The target was a DUF3343 domain-containing protein from a Clostridia bacterium. Its binding site was a mostly helical surface with adjoining loops, and the binder was a nanobody (VHH).

Target sequence: MGERVCLILTFYSSHFAIKLESVCQANDIPGKLIPVPRSISSSCGIALQAEVRDQEIIEQMAKEKGIEIEQVIAYKIEERKSILRSFFSGKSEK

Starting nanobody: QVQLVESGGGLVQVGGSLRLSCVVSGSVSSLFIYGWYRQAPGKRREMVADITRSGSARYAGSVKGRFTISRDNAKKTSYLQMNNVKPEDTGVYYCRLLADNPYWGQGTQVTVSS

Structure prediction before any mutation:
Amino acid sequence: MGERVCLILTFYSSHFAIKLESVCQANDIPGKLIPVPRSISSSCGIALQAEVRDQEIIEQMAKEKGIEIEQVIAYKIEERKSILRSFFSGKSEK
Amino acid sequence: QVQLVESGGGLVQVGGSLRLSCVVSGSVSSLFIYGWYRQAPGKRREMVADITRSGSARYAGSVKGRFTISRDNAKKTSYLQMNNVKPEDTGVYYCRLLADNPYWGQGTQVTVSS
């Protein structure tokens, strides 16, 4: 409830991750490439970390640029004394 | 043909308040994010605030706690309430709409006098 949550997007290849990071940067949408967290199964080892509030625009920009997203996950970041993470998992349509 | 028209700029004294407005006209598919940016002479344009369709707001550290962004979806309008203004807030303020494309207004001058 008062925990920090970020958005994690996974991709079928690193090319898509790099392209979407570039699109986000061009539009002043926070986003950076990270290694996929170990708890997330994905097709490649690179993910985009973004803010949950930006999910709609990121998905729209990806769609407009032909960038295929594998998964869109609300990823819970525990701040202290916990390594457990909660997930809100969803796969992007298309 | 989408147009963004800013208003409300002008001269304001240090510690004073000013409210900027940005009205969107024309057809856009979705009004995802309104933003406010500013540019002082000789400096790069910087983001001041933005706000999502659901009302989630984000602020630059230099204005947090002093400025408030809001939006009226029915009126296709974004507002920037500037309180406790400082000399460093002087600049041209630009409205931005991120929709199917980014759209920009022409800017409105805010000058903070000491």

All structures and effects on binding were estimates from a prediction model, plausible but never measured. Residues were numbered sequentially along each chain, not by an antibody scheme.

On the target, hydrophobic Ile29, Pro30 and Ile57 lay among polar Asn27 and Gln60, basic Arg53, and acidic Asp28, Glu51, Asp54, Glu56 and Glu64. The nanobody, which had an Arg53 of its own, met this surface with all three CDR loops and framework Tyr37. Each step introduced mutations into the template, the best design up to that point.

## Step 1: R58Y+D100E

Predicted binding under R58Y+D100E was severely impaired. In CDR2, Arg58 had formed salt bridges with target Glu51 and Asp54, whereas Asp100 in CDR3 only grazed target Glu64. The variant could not be placed reliably. Neutral tyrosine cannot form salt bridges, a plausible cause, although this step did not separate the mutations.

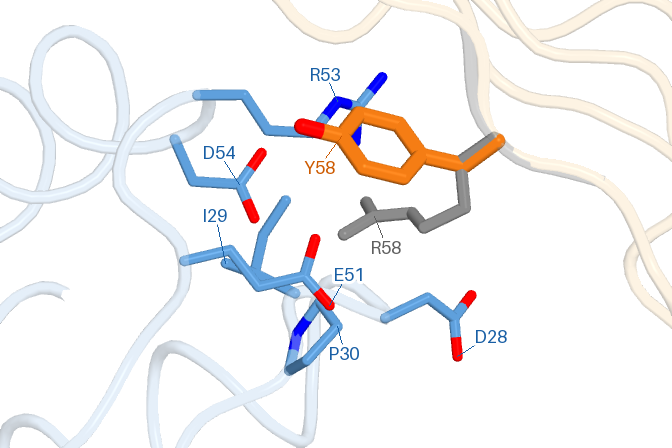
R58Y overlaid on the template pose near target Glu51, Arg53 and Asp54, with the old side chain gray, the new one orange and target residues blue. Throughout, dashed lines are the polar contacts of just the one model drawn; a bond that most other predictions lack is treated as absent in the text.

## Step 2: L98H

L98H was evaluated next and gave a looser predicted binder than the template. Leu98 in CDR3 had rested against target Asn27, Ile29 and Ile57, but histidine retained only Ile57, suggesting that a polar ring suited this largely hydrophobic patch less well. Binder Asp100 also came near the like-charged target Glu64.

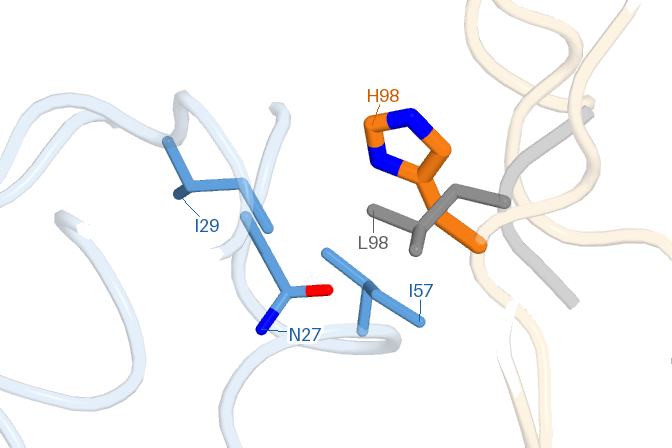
L98H beside target Asn27, Ile29 and Ile57.

## Step 3: T52L+L98P+A99S

T52L+L98P+A99S appeared to leave modelled affinity far lower. Thr52 in CDR2 had lain against target Arg53, while in CDR3 Leu98 covered the hydrophobic patch and Ala99 skimmed target Ile57. No dependable complex emerged. Proline may have reduced packing and distorted CDR3, but its share was not isolated.

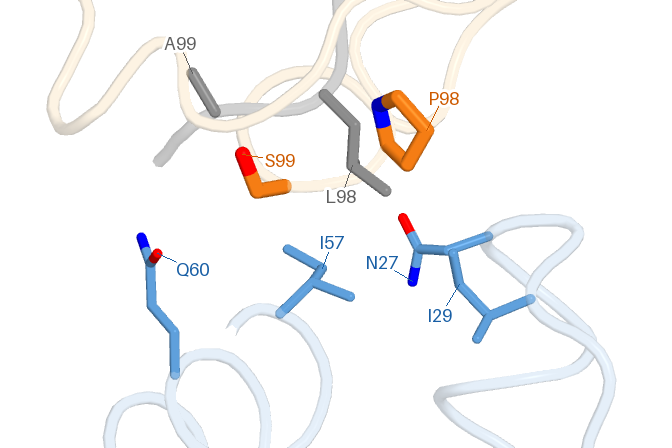
L98P+A99S with target Asn27, Ile29, Ile57 and Gln60.

## Step 4: I51Y+R58K+D100N

Binding under I51Y+R58K+D100N was predicted to be greatly weakened. Binder Ile51 and Asp100 had been marginal to the interface, unlike Arg58, and the variant's position was uncertain. Lysine kept the positive charge but perhaps could not span target Glu51 and Asp54 as arginine had; the bulky new tyrosine was another possible cause.

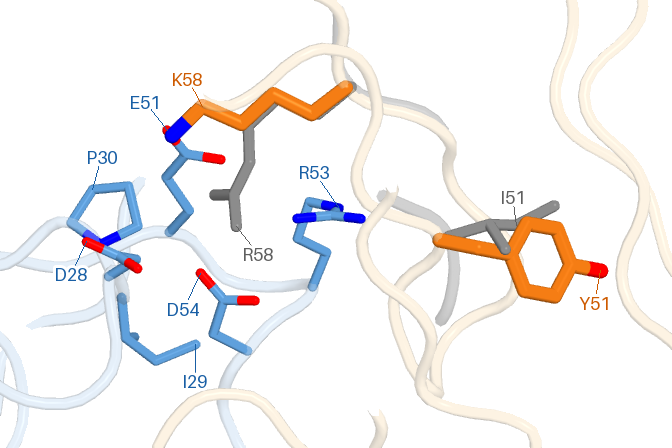
I51Y+R58K superimposed on the template pose near target Glu51, Arg53 and Asp54.

## Step 5: S56N+R58P+R96S

S56N+R58P+R96S produced a much looser computed binder than the template. Binder Ser56 had hydrogen-bonded to target Arg53, and Arg96 in CDR3 had engaged target Asp28 and the Asn27 backbone. No credible binding mode remained, possibly because replacing both arginines removed much of the charge complementing the target's acidic residues.

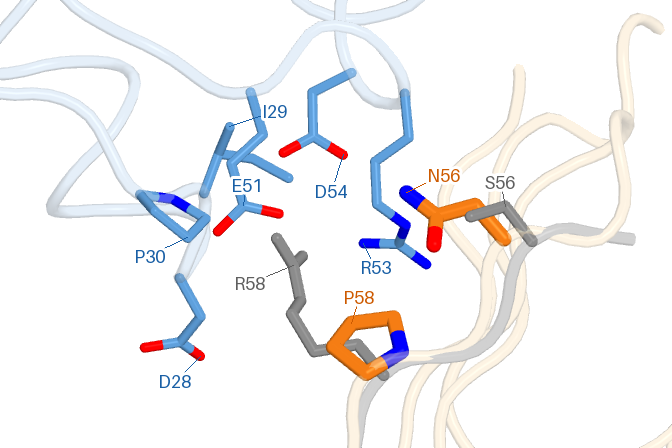
S56N+R58P in the template pose, facing target Pro30, Glu51, Arg53 and Asp54.

## Step 6: T52Y

T52Y seemed to lower predicted affinity sharply. The binder's compact Thr52 had sat against target Arg53, which binder Asp50, Ser56 and Arg58 also surrounded. With tyrosine the complex was poorly defined, suggesting too little room for an aromatic ring.

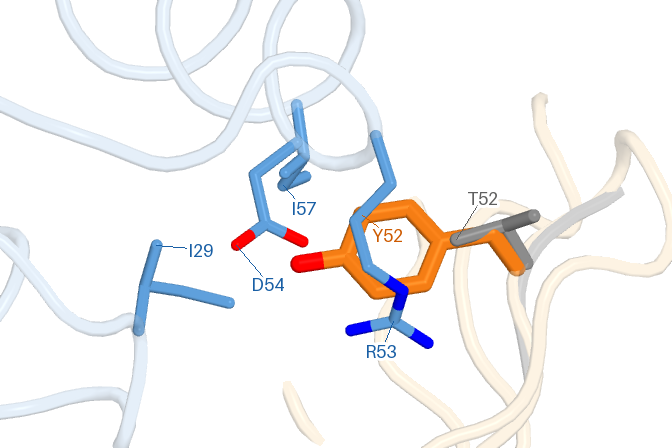
T52Y laid onto the template pose near target Arg53, Asp54 and Ile57.

## Step 7: D100E

Predicted binding under D100E was improved, and the variant became the template. Both aspartate and glutamate at this CDR3 position made only glancing contact with target Glu64. The side chain grew longer with the same charge, and the contacts did not explain the gain.

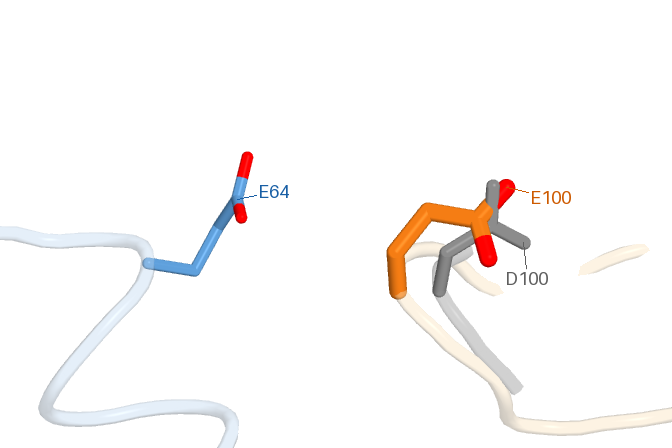
D100E beside target Glu64.

## Step 8: R58I+R96N

Evaluation of R58I+R96N yielded a far looser modelled binder than the template. These arginines had supplied the salt bridges to target Asp28, Glu51 and Asp54, and without them no orientation was trustworthy. Lost charge pairing was a likely cause, since both replacements were neutral.

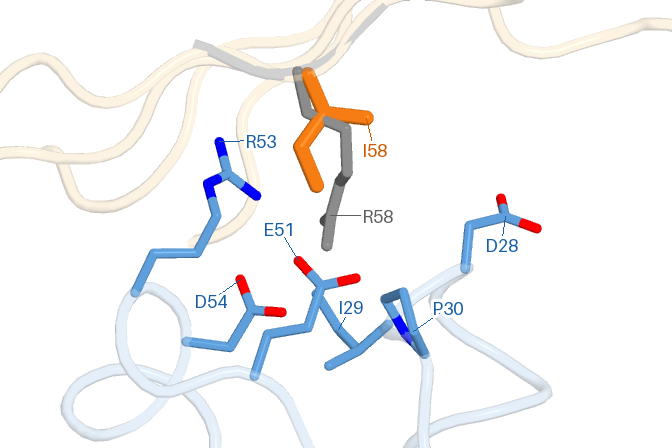
R58I overlaid on the template pose near target Pro30, Glu51, Arg53 and Asp54.

## Step 9: R53W+A57Y

R53W+A57Y apparently left expected affinity much lower. In CDR2, the binder's Arg53 had paired with target Glu56, while Ala57 scarcely reached the target's Arg53. The variant had no reliable placement, which could reflect the missing salt bridge, the added aromatic bulk or both.

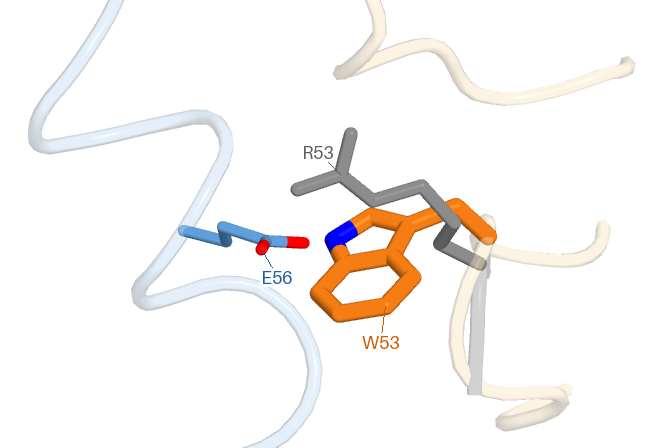
Binder mutation R53W in the template pose beside target Glu56.

## Step 10: F32L+A99S

Computed binding under F32L+A99S was improved, and both mutations joined D100E in the template. Leu32 in CDR1 kept phenylalanine's contacts with target Glu56, Ile57 and Gln60, so an aromatic ring seemed unnecessary. In CDR3, where Ala99 had only brushed target Ile57, the serine formed a hydrogen bond to target Gln60. That bond may have helped, but neither mutation was tested alone.

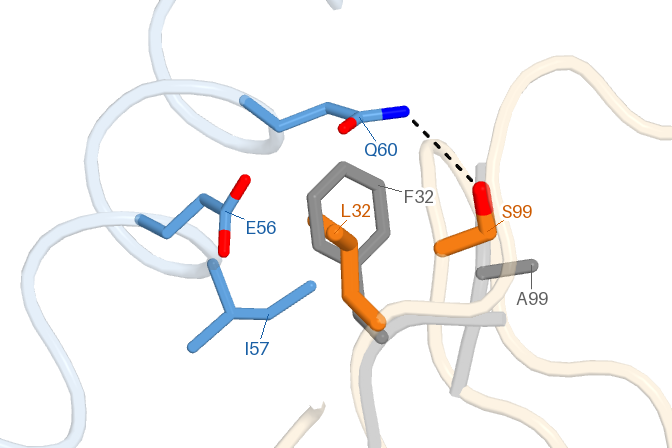
F32L+A99S with target Glu56, Ile57 and Gln60.

## Step 11: L32G+D50F+L98V

L32G+D50F+L98V resulted in a far weaker predicted binder than the template. Both binder leucines had contacted target Ile57, and Asp50 in CDR2 had formed a salt bridge with target Arg53. The model found no convincing complex. Smaller side chains probably thinned the hydrophobic packing, while phenylalanine offered no countercharge to the arginine.

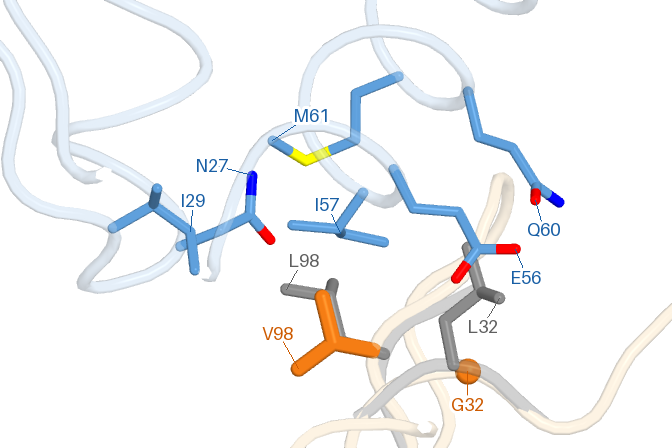
L32G+L98V superimposed on the template pose near target Asn27, Ile29, Ile57 and Gln60.

## Step 12: L32H+R58G

L32H+R58G appeared to reduce modelled affinity greatly. A polar ring replaced binder Leu32 beside target Ile57, and glycine removed the side chain that had reached target Glu51 and Asp54. Either change could have accounted for the variant's uncertain placement.

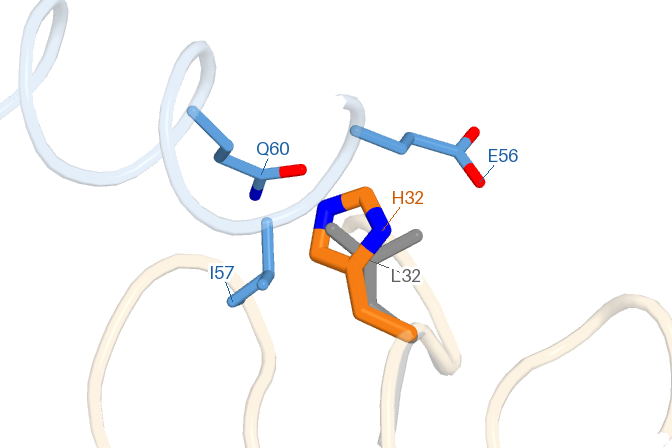
L32H in the template pose with target Glu56, Ile57 and Gln60.

## Step 13: S99I

Binding under S99I was predicted to be strongly impaired. Binder Ser99 had hydrogen-bonded to target Gln60, and with isoleucine no interface could be assigned with confidence. The position seemed to prefer a small residue. Because alanine had been accommodated without that bond, branched bulk probably mattered beyond the loss of the hydroxyl.

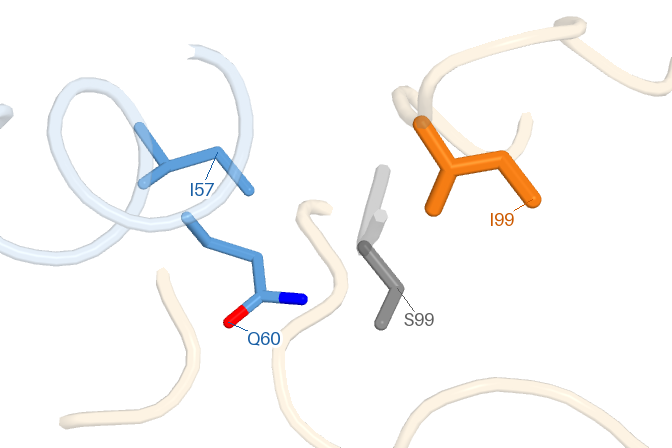
S99I beside target Ile57 and Gln60.

## Step 14: D50Y+I51D+E100K

D50Y+I51D+E100K gave a much looser computed binder than the template. Binder Asp50 had paired with target Arg53, Ile51 had hardly met it, and Glu100 by now rested against target Gln60 and Glu64. The new arrangement was unresolved. Any attraction between lysine and target Glu64 was presumably outweighed by losing the salt bridge or by placing a charge at the formerly hydrophobic binder position 51.

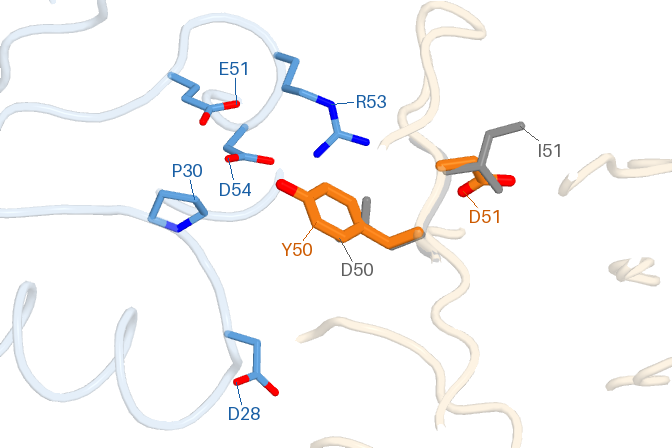
D50Y+I51D overlaid on the template pose near target Asp28, Pro30 and Arg53.

## Step 15: R53S+P102H

R53S+P102H seemed to leave predicted affinity far lower. Binder Arg53 had bridged to target Glu56, whereas Pro102 in CDR3 lay at the fringe near target Asn27. No reliable binding mode was found. As in step 9, the lost salt bridge was a candidate cause, though replacing proline might also have loosened CDR3.

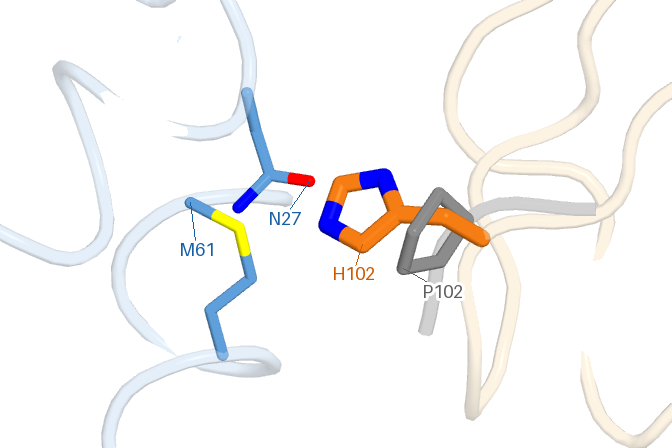
P102H laid onto the template pose near target Asn27 and Met61.

## Step 16: T52P

Modelled binding under T52P was severely impaired. Proline lay against target Arg53 as threonine had, but nearby binder Ser56 lost a hydrogen bond to that residue. Proline may have altered the CDR2 backbone, yet this modest contact change did not explain so large a decline.

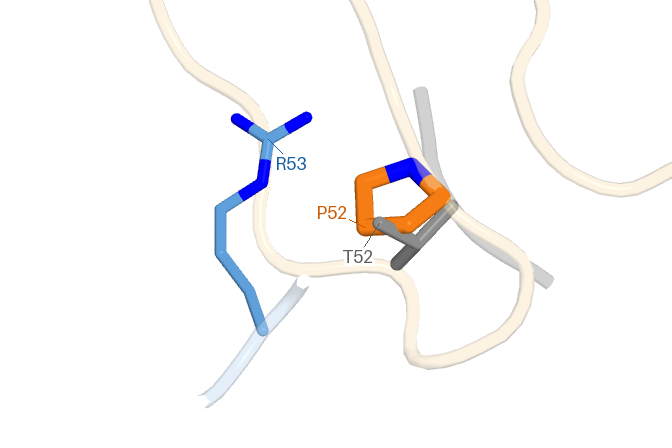
T52P beside target Arg53.

## Step 17: I33L+T52P+E100G

I33L+T52P+E100G gave a tighter predicted binder than the template and replaced it. In CDR1, Ile33 had pressed against target Ile57, whereas leucine lightly touched target Ile29, Arg53 and Ile57. Binder Gly100 exchanged glutamate's packing against target Gln60 and Glu64 for faint contacts along that helix. Binder Pro52 still met target Arg53 and Ser56 again lost a hydrogen bond to it, but binder Asp50 gained a backbone hydrogen bond with the same arginine.

Since T52P alone had been strongly unfavorable, one or both accompanying mutations evidently changed its context, perhaps by letting the loops settle differently.

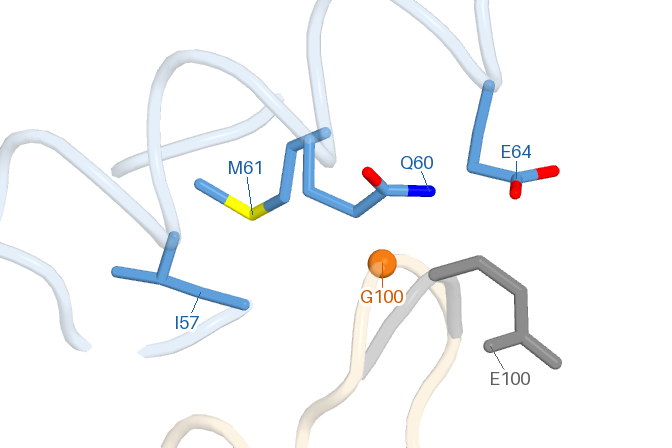
E100G with target Ile57, Gln60, Met61 and Glu64.

## Step 18: L32N+R58L+R96T

L32N+R58L+R96T appeared to leave computed affinity much lower. In the template, Leu32 contacted target Ile57 and Gln60, Arg58 retained its salt bridges, and Arg96 hydrogen-bonded to the backbone of target Asn27. The variant could not be positioned dependably, plausibly because interactions in all three loops were disturbed together.

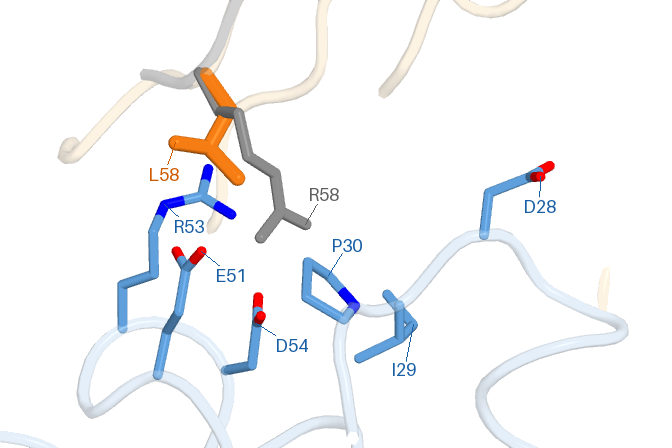
R58L in the template pose near target Pro30, Glu51, Arg53 and Asp54.

## Step 19: P52Y+L98I

Predicted binding under P52Y+L98I was greatly impaired. Binder Pro52 had adjoined target Arg53, and Leu98 had covered target Asn27, Ile29 and Ile57; the new contacts were indeterminate. Tyrosine may have crowded CDR2, as inferred in step 6, so the effect of isoleucine itself remained unknown.

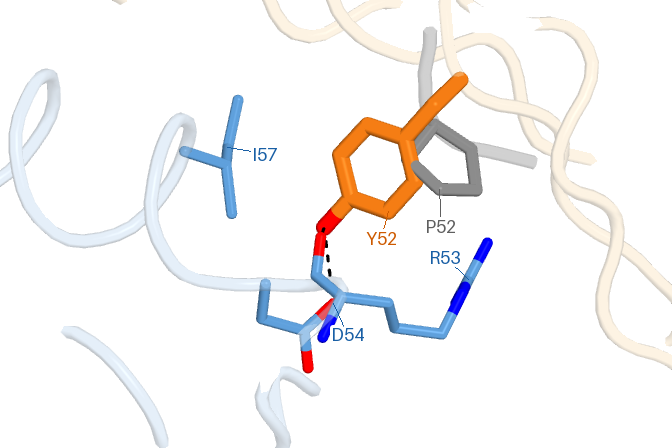
P52Y superimposed on the template pose near target Arg53, Asp54 and Ile57.

## Final design and target preferences

The best design came from step 17. It carried F32L+I33L+T52P+A99S+E100G when traced through the templates, with glycine ultimately replacing the original Asp100. Its interface was confidently modelled, and its predicted binding was far better than that of the starting nanobody.

Final sequence: QVQLVESGGGLVQVGGSLRLSCVVSGSVSSLLLYGWYRQAPGKRREMVADIPRSGSARYAGSVKGRFTISRDNAKKTSYLQMNNVKPEDTGVYYCRLLSGNPYWGQGTQVTVSS

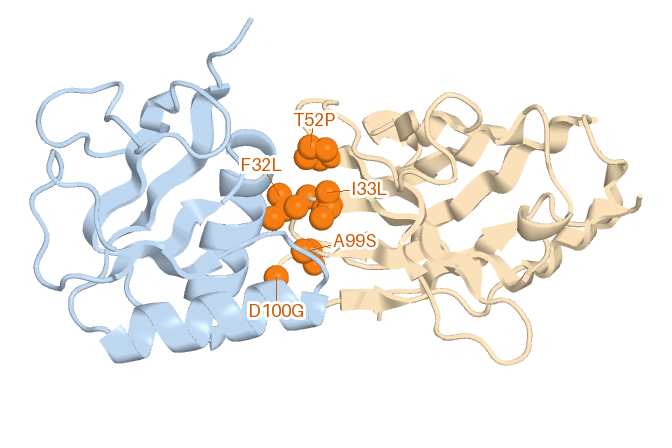
The final complex, with the target pale blue, the binder pale orange and side chains differing from the start as orange spheres.

The predictions favored complementary charges around a compact hydrophobic contact. In CDR2, this meant Arg58 facing target Glu51 and Asp54, binder Arg53 facing target Glu56, and Asp50 and Ser56 holding target Arg53. Binder Tyr37 and Arg96 supplied hydrogen bonds to target Asp28 and the Asn27 backbone, respectively. Aliphatic Leu32 and Leu98 of the binder covered the patch around target Ile57, and a small residue such as serine suited binder position 99. Position 100 accepted an acidic residue or glycine, while position 52 accepted threonine, or proline when accompanied by I33L+E100G.

The predictions most directly disfavored tyrosine at binder position 52, histidine at 98, isoleucine at 99 and T52P on its own. Every variant that replaced binder Asp50, Arg53, Arg58 or Arg96 also fared far worse. Those replacements always came with other mutations, so their individual costs were unknown, but the predictions consistently favored keeping these charged residues.